# Mutations in a minibinder against beta-hydroxyacyl-ACP dehydratase

The target was a beta-hydroxyacyl-ACP dehydratase from Bacillaceae.

Target sequence: MIDIQSVLPHRYPFLLIDQVVCKEELTYAKGIKLVSRGDWFMNRNEENPKMPEVLILEAIGQLGAFVLPEKEKSLGLLSGVRNVRFFHSVHPGDQLDLEFEIIKLRSQAFKGRGTASVNGLKVAEVEEITVSYLRS

Starting binder sequence: GMTFNEFNKLELTAEEREKMRKELLKRAKEIAKKYPKDSPAARGANFLIWYLEKVYAPIAKELEEKGDPLVETLKVALYLIKETLKLVEENGNQ

Computed backbone of the complex, before any changes:
């Protein structure tokens, strides 16, 4: 089991990855966010609140940090997005299945594509995410 | 408000990005002071203060010093932080 807090600086309430299911270094990662009515970002005045789209995008970006080699722990920042689309709302009780696949490595950044799905149905996709980082 | 795609088409100068970072930092500090320190709003705001100072700023400095064109993409990080901070304030005092 991958120790998420050893890789990401994000902590409650902004840590959006509950589990990294699998990964292949410099290739891809798959992860899970269990969406709860008790999540801080849920509007408690709504009977069926939804996960804000910006946080779905942030979760995909956070997953990208796990594609980097563990011995090169770096502070990373989601710094670019091209062609993001949101298809369906995400609600309490959903398991958000996240995928990030690397496309291109650069000296202080990498580019990837990502998706989020619920019960096999794609709810979001990002054609190109750029993560910028400092090398340790 | 402005959609992500509309925002992503903007070209921001280094001065404009730094102004935005400072505005977001000021806003986060106000939220952290306004709410109880153990509340979700205050915790979220304190994380964003740390993130703006210890993650964003060093990356921006290095990319700017190198003249790396990736520095222009940093506006997206600022947009996400801005939208997240709005959510922290809207939902963090429930």
């Amino acid at each position: 089991m991958i120790d998420i807090q050893s890789v990401l600086p994000h902590r409650y309430p902004f840590l959006l990855i509950d589990q990294v299911v699998c990964k292949e270094e410099l290739t891809y990662a798959k992860g899970i966010k269990l969406v709860s009515r008790g999540d801080w970002f849920m509007n408690r005045n709504e009977e069926n609140p939804k996960m804000p789209e910006v946080l779905i995008l942030e979760a995909i970006g956070q997953l990208g940090a796990f594609v980097l080699p563990e011995k090169e722990k770096s502070l990373g920042l989601l710094s670019g997005v091209r062609n993001v689309r949101f298809f369906h709302s995400v609600h309490p009780g959903d398991q958000l299945d996240l995928e990030f696949e690397i496309i291109k490595l650069r000296s202080q950044a990498f580019k990837g594509r990502g998706t989020a799905s619920v019960n096999g149905l794609k709810v979001a996709e990002v054609e190109e995410i750029t993560v910028s980082y400092l090398r340790s | 408000g402005m959609t992500f795609n509309e925002f992503n088409k903007l070209e921001l100068t280094a001065e404009e990005r730094e102004k935005m970072r400072k505005e977001l930092l000021k806003r986060a500090k106000e939220i952290a002071k306004k709410y109880p320190k153990d509340s979700p709003a205050a915790r979220g705001a304190n994380f964003l203060i740390w993130y703006l100072e210890k993650v964003y700023a060093p990356i921006a400095k290095e990319l700017e010093e190198k003249g790396d064109p990736l520095v222009e993409t940093l506006k997206v990080a600022l947009y996400l932080i801005k939208e997240t901070l709005k959510l922290v304030e809207e939902n963090g005092n429930q």

All structures and outcomes here were predicted by computation, with attention to the interface, and none was measured.

## V76Y/A77S

The first variant carried V76Y/A77S in helix 4, and it was predicted to destabilize the complex. Binder V76 had rested against target S79 and G80, and tyrosine also reached target V81. Serine kept the alanine's contact with target L77 and added a hydrogen bond to the backbone of target L78, while binder V88 lost target F14. The aromatic ring may have fitted poorly against the target strand, but this variant could not separate the mutations. The starting design remained the parent sequence.

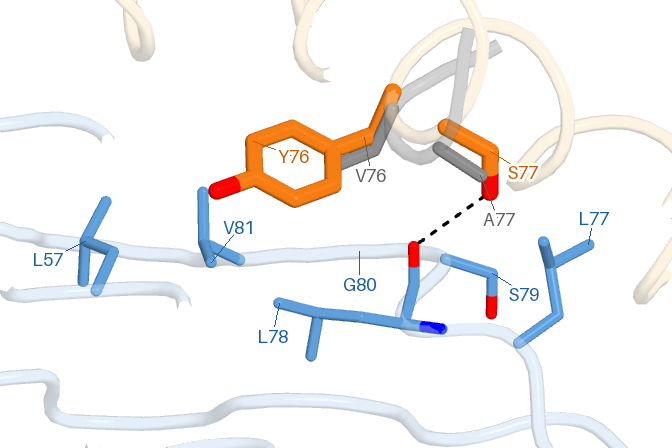
V76Y/A77S beside target L77, L78, S79, G80 and V81, with old side chains in gray, new ones in orange and target residues in blue. Only one of the repeated predictions is pictured each time, with dashes for its possible hydrogen bonds; the description keeps to bonds found in a majority of the models.

## Y51W

Y51W, in helix 3, was expected to leave affinity about the same. The tyrosine had lain against target L77 and hydrogen-bonded to the backbone of target G76. Tryptophan gave up that bond but spread across target P9, H10, G76 and L77, so broader packing may have offset the loss. It was not kept.

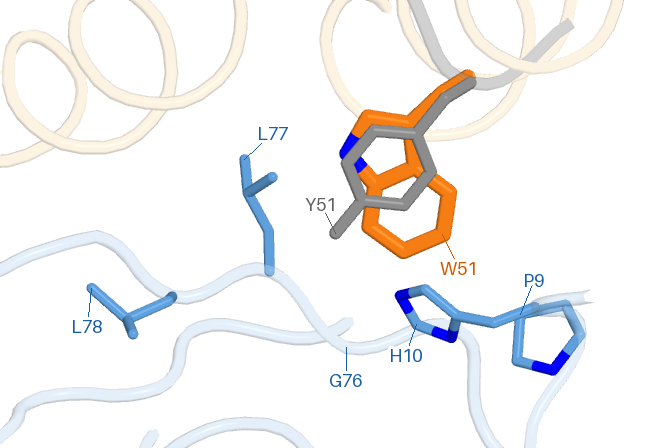
Y51W with target P9, H10, G76, L77 and L78.

## E83D

For E83D, in helix 4, the predicted effect was neutral. The shorter acid still touched target V54. Elsewhere, contacts shifted both ways: binder F4 picked up target V54 and L57, for example, while binder L87 lost target L55. The parent sequence kept its glutamate.

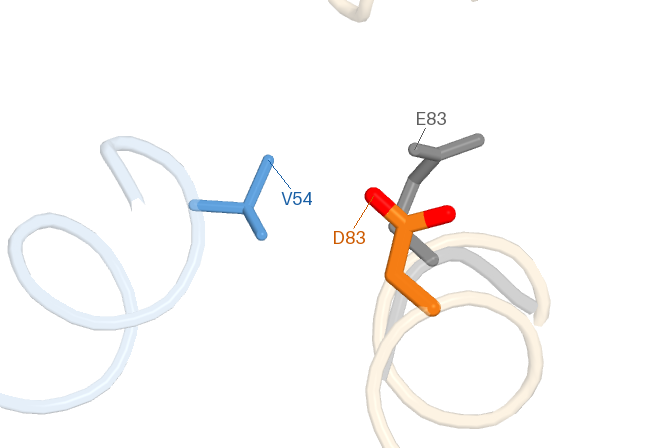
E83D next to target V54.

## Q94H

Q94H changed the binder's last residue and was expected neither to help nor to hurt. Glutamine had hydrogen-bonded to the backbone of R44, in a target loop, and histidine also touched and hydrogen-bonded to that residue. Either polar side chain seemed adequate, and the glutamine stayed.

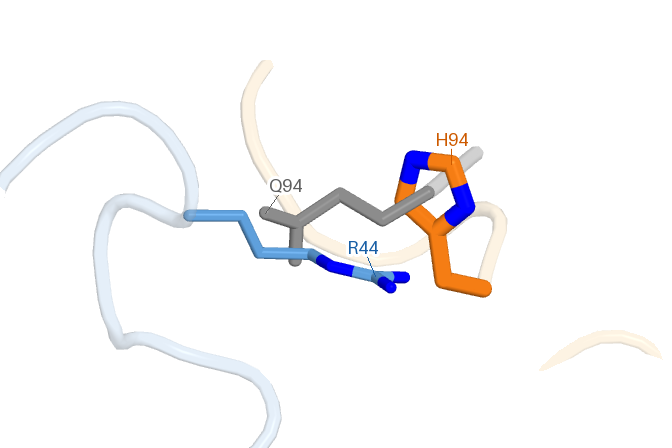
Q94H near target R44, with the old binder laid onto the new pose.

## P40V

P40V, in helix 3, was expected to enhance affinity. Proline had only grazed target Y12 and P13, whereas valine settled against both and reached target W40. These loop residues offer aromatic and aliphatic rings, and a branched nonpolar side chain probably covered them better. Binder V55 also gained target L77, and binder T73 gained target G80. This variant became the parent sequence.

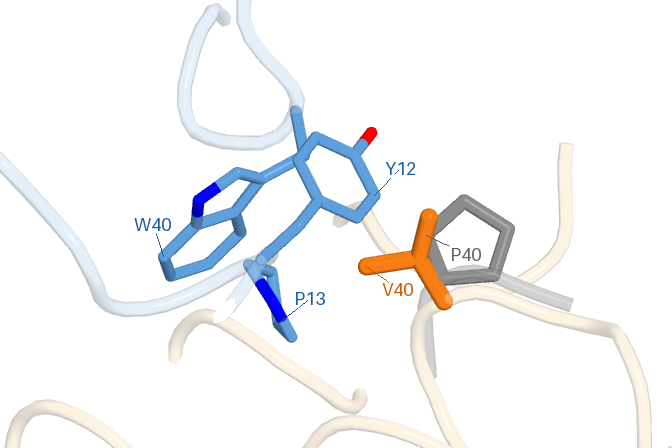
P40V with target Y12, P13 and W40.

## G44M

One helical turn along, G44M made no appreciable difference to predicted affinity. Glycine had scarcely met target P13 and F14, and methionine contacted both, along with target W40. However, binder V40 lost target Y12, and binder L48 and V88 lost target F14. The long side chain may simply have competed with its neighbors for the same patch. It was not carried forward.

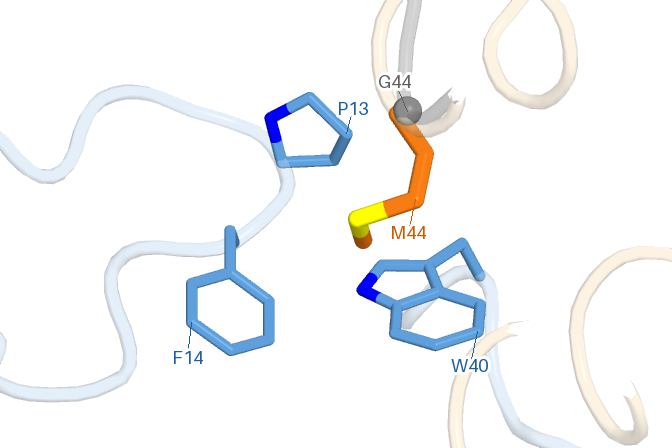
G44M with target P13, F14 and W40.

## E62K

E62K reversed a charge in helix 3, and the complex was predicted to be about as stable as before. Glutamate had hydrogen-bonded to target Q108, while lysine merely leaned on it, and binder K66 lost its own bond to that glutamine. These polar links apparently contributed little on balance. The parent sequence was unchanged.

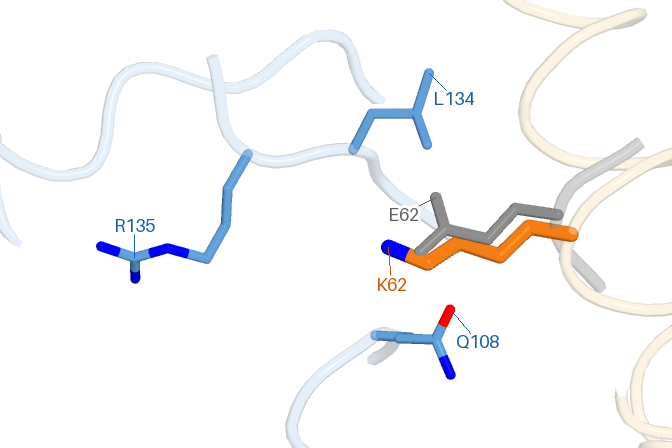
E62K near target Q108, L134 and R135.

## T84R

T84R, in helix 4, was predicted to stabilize the complex greatly. Threonine had touched only target F14. Arginine kept that contact, extended to L55 and E58 in a target helix, and formed a salt bridge with the glutamate. Binder L80 also gained target L57, though binder V55 lost target L77.

The likely explanation was that both parts of the arginine found suitable partners. Its long hydrocarbon stem could lie along the nonpolar residues, while its positive tip met an acid that threonine was too short to reach. T84R joined P40V in the parent sequence.

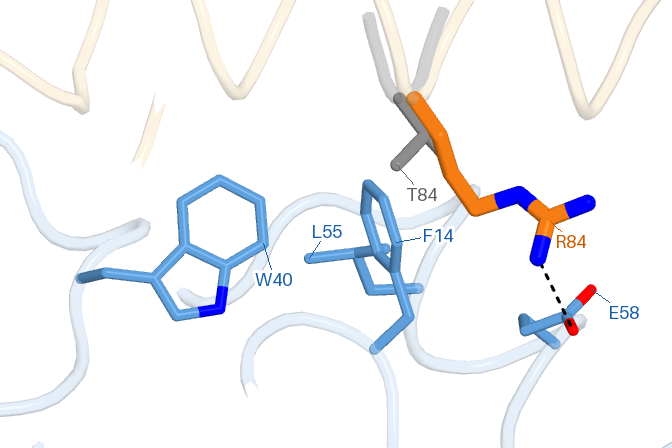
T84R with target F14, W40, L55 and E58.

## M20F/T73E

The predicted effect of M20F/T73E was neutral. Binder position 20, in helix 2, had no consistent contact with the target as either residue. In helix 4, binder T73 had hydrogen-bonded to the backbone and side chain of target S79. Glutamate exchanged those bonds for a salt bridge with target K111 and a hydrogen bond to target T130. One set of polar interactions may have replaced another of similar worth, and neither mutation was retained.

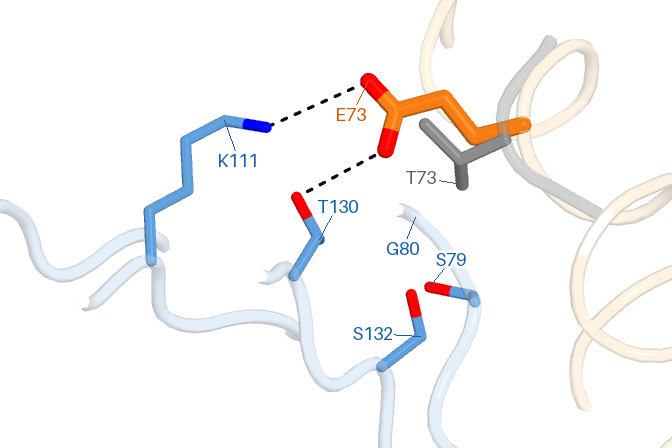
T73E among target S79, G80, K111, T130 and S132.

## Y51E

With Y51E, affinity was expected to stay roughly level. Glutamate still touched target L77 but lacked the tyrosine's bond to the backbone of target G76, and binder I59 slipped off target L77. Taken with Y51W, this suggested that neither the bond nor an aromatic ring was essential here. Tyrosine remained in the parent sequence.

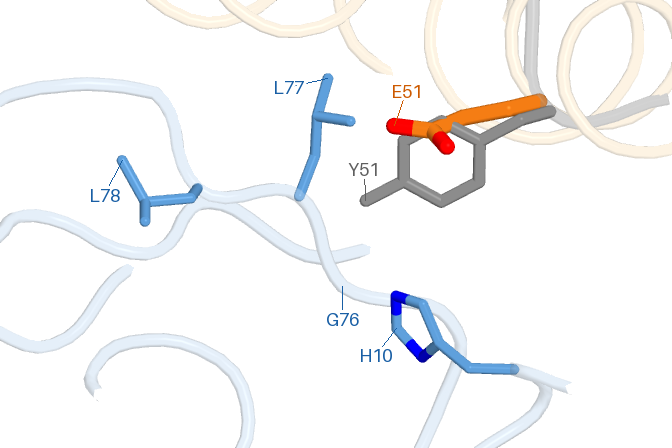
Y51E with target H10, G76, L77 and L78.

## E62H

E62H left the predicted stability of the complex essentially unchanged. Histidine preserved the hydrogen bond to target Q108 and also touched target L134, while binder K66 lost its bond to target Q108. Glutamate, lysine and histidine had now fared alike, which pointed to a tolerant position. The mutation was set aside.

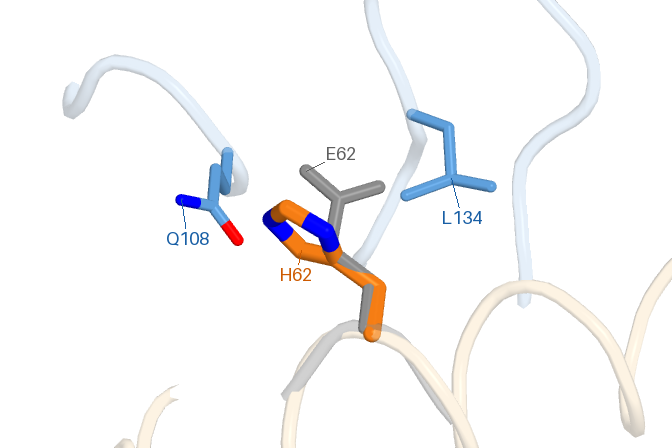
E62H beside target Q108 and L134.

## L87F

L87F, in helix 4, was expected to reduce affinity. Leucine had nestled among target W40, P52 and L55. Phenylalanine held on to the tryptophan and proline but met target V54 in place of L55, and binder L80 lost target L57. Both side chains are hydrophobic, so shape was the probable cause, with a flat, rigid ring fitting less well than a branched chain. The leucine stayed.

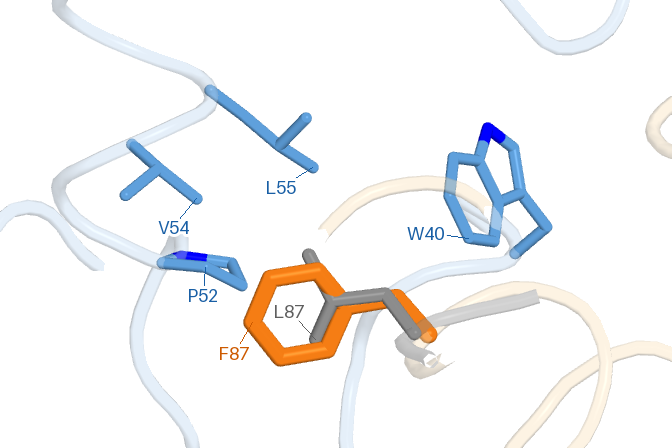
L87F with target W40, P52, V54 and L55.

## A77H

For A77H, in helix 4, the predicted effect was negative. Histidine retained the alanine's contact with target L77 and added a hydrogen bond to the backbone of target L78, but binder T73 lost target G80. Fitting a bulky polar ring so close to the target strand may have cost more than the bond returned. The parent sequence kept alanine.

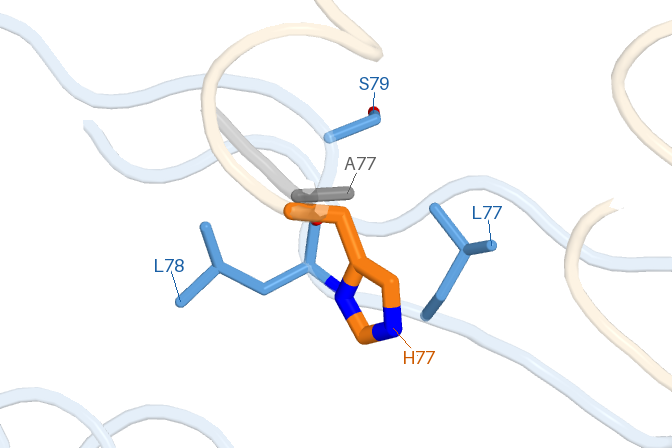
A77H against target L77, L78 and S79.

## A77S

A77S, this time alone, was expected to make little difference. Serine also bonded to the backbone of target L78, but it gave up the packing against target L77. Its small size may explain why it was tolerated where histidine was not. The result cast suspicion on V76Y in the first variant, although the parent sequence had changed since then. Serine was not adopted.

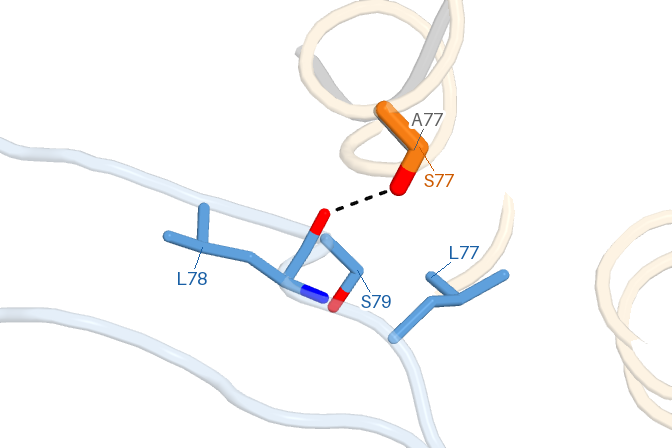
A77S against target L77, L78 and S79.

## L48I/L74H

The pair L48I/L74H was expected to hurt. In helix 3, isoleucine touched target F14 just as leucine had. In helix 4, binder L74 had shared a backbone-to-backbone hydrogen bond with target S79, whereas histidine lay against target L77 and S79 and bonded to target S132. Binder I59 lost target L77, and binder T73 lost target G80. A disturbed fit along the strand was plausible, but neither mutation could be blamed alone, and both were dropped.

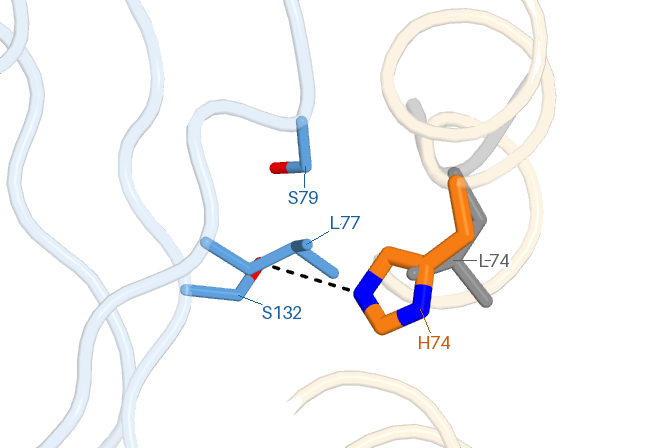
L74H with target L77, S79 and S132.

## N8E/L48Y

N8E/L48Y was predicted to destabilize the complex. Binder N8, in helix 1, had hydrogen-bonded to the backbone of target V81. Glutamate, whose charged side chain cannot donate a hydrogen bond, only brushed that residue. Tyrosine at binder position 48 stayed on target F14, while binder L80 lost target L78. The missing bond, the larger ring or both could have been responsible, and the parent sequence stood.

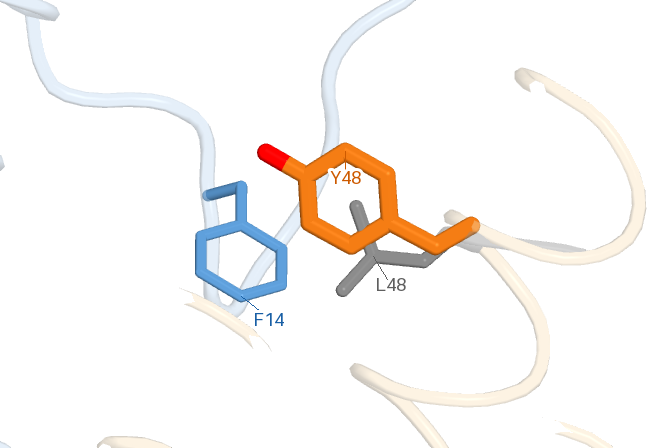
L48Y beside target F14.

## F4V/N91A

F4V/N91A was expected to enhance affinity. In helix 1, binder F4 had contacted target V81 and V84, and valine contacted target L57 and V84. Its neighbor, binder N5, now touched target V84 and hydrogen-bonded to its backbone. In helix 4, alanine kept the asparagine's contact with target W40 but lost target F41, and binder L80 lost target V54 and L57.

The smaller side chains may have let helix 1 settle more favorably against the target strand, though the credit belonged to the pair. Both mutations entered the parent sequence.

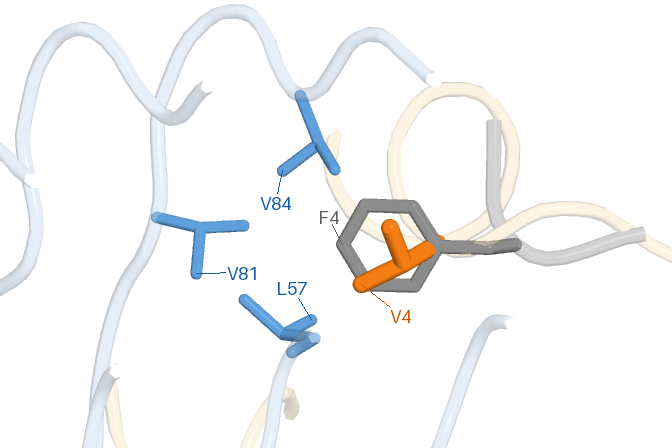
F4V with target L57, V81 and V84.

## L80A

For L80A, in the middle of helix 4, the predicted effect was strongly negative. Leucine had rested against target L78. With alanine, the binder could not be placed reliably on the target, so there were no trustworthy new contacts to compare. Shortening the side chain probably removed a central hydrophobic anchor, and the mutation was rejected.

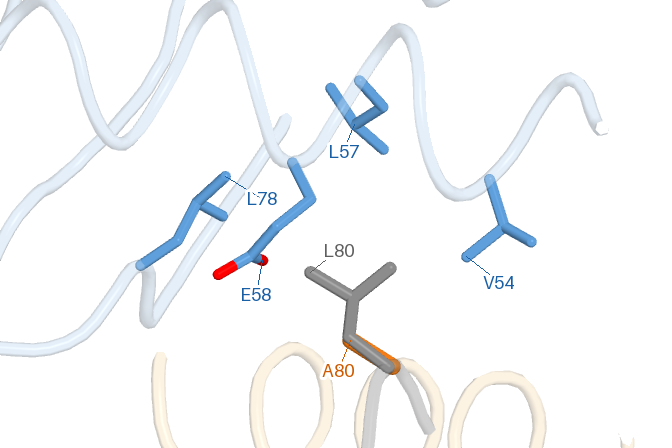
L80A near target V54, L57, E58 and L78, with the variant laid onto the earlier design's pose.

## The resulting design: F4V/P40V/T84R/N91A

The best design overall carried F4V/P40V/T84R/N91A. It was predicted to form a far more stable complex than the starting design, and its interface was modelled with confidence.

Final binder sequence: GMTVNEFNKLELTAEEREKMRKELLKRAKEIAKKYPKDSVAARGANFLIWYLEKVYAPIAKELEEKGDPLVETLKVALYLIKERLKLVEEAGNQ

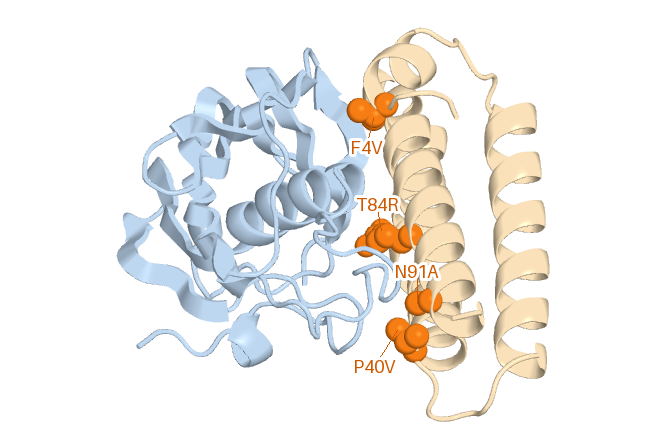
The whole final complex, with the target in pale blue, the binder in pale orange and the side chains that differ from the start as orange spheres.

## What this target wants from a binder

The predictions favored a hydrophobic face on helix 4 with a well-placed positive charge. The clearest preferences were leucine at binder position 80, against target L78, and arginine at binder position 84, reaching across target F14 and L55 to E58. Binder L87 suited the patch formed by target W40, P52 and L55, and binder V40 covered target Y12, P13 and W40. The small residues at binder positions 4 and 91, valine and alanine, were favored as a pair, in a design where binder N5 and N8 both hydrogen-bonded to the target backbone.

The predictions disfavored cutting binder L80 back to alanine, putting phenylalanine at position 87, and replacing the small residue at position 77 with histidine. V76Y/A77S, L48I/L74H and N8E/L48Y were also combinations to avoid. Binder positions 44, 51, 62, 83 and 94 tolerated the mutations tried without benefiting from them. An added hydrogen bond or salt bridge did not guarantee better predicted affinity, and the single mutations expected to help were those that reached new target residues while keeping their old partners.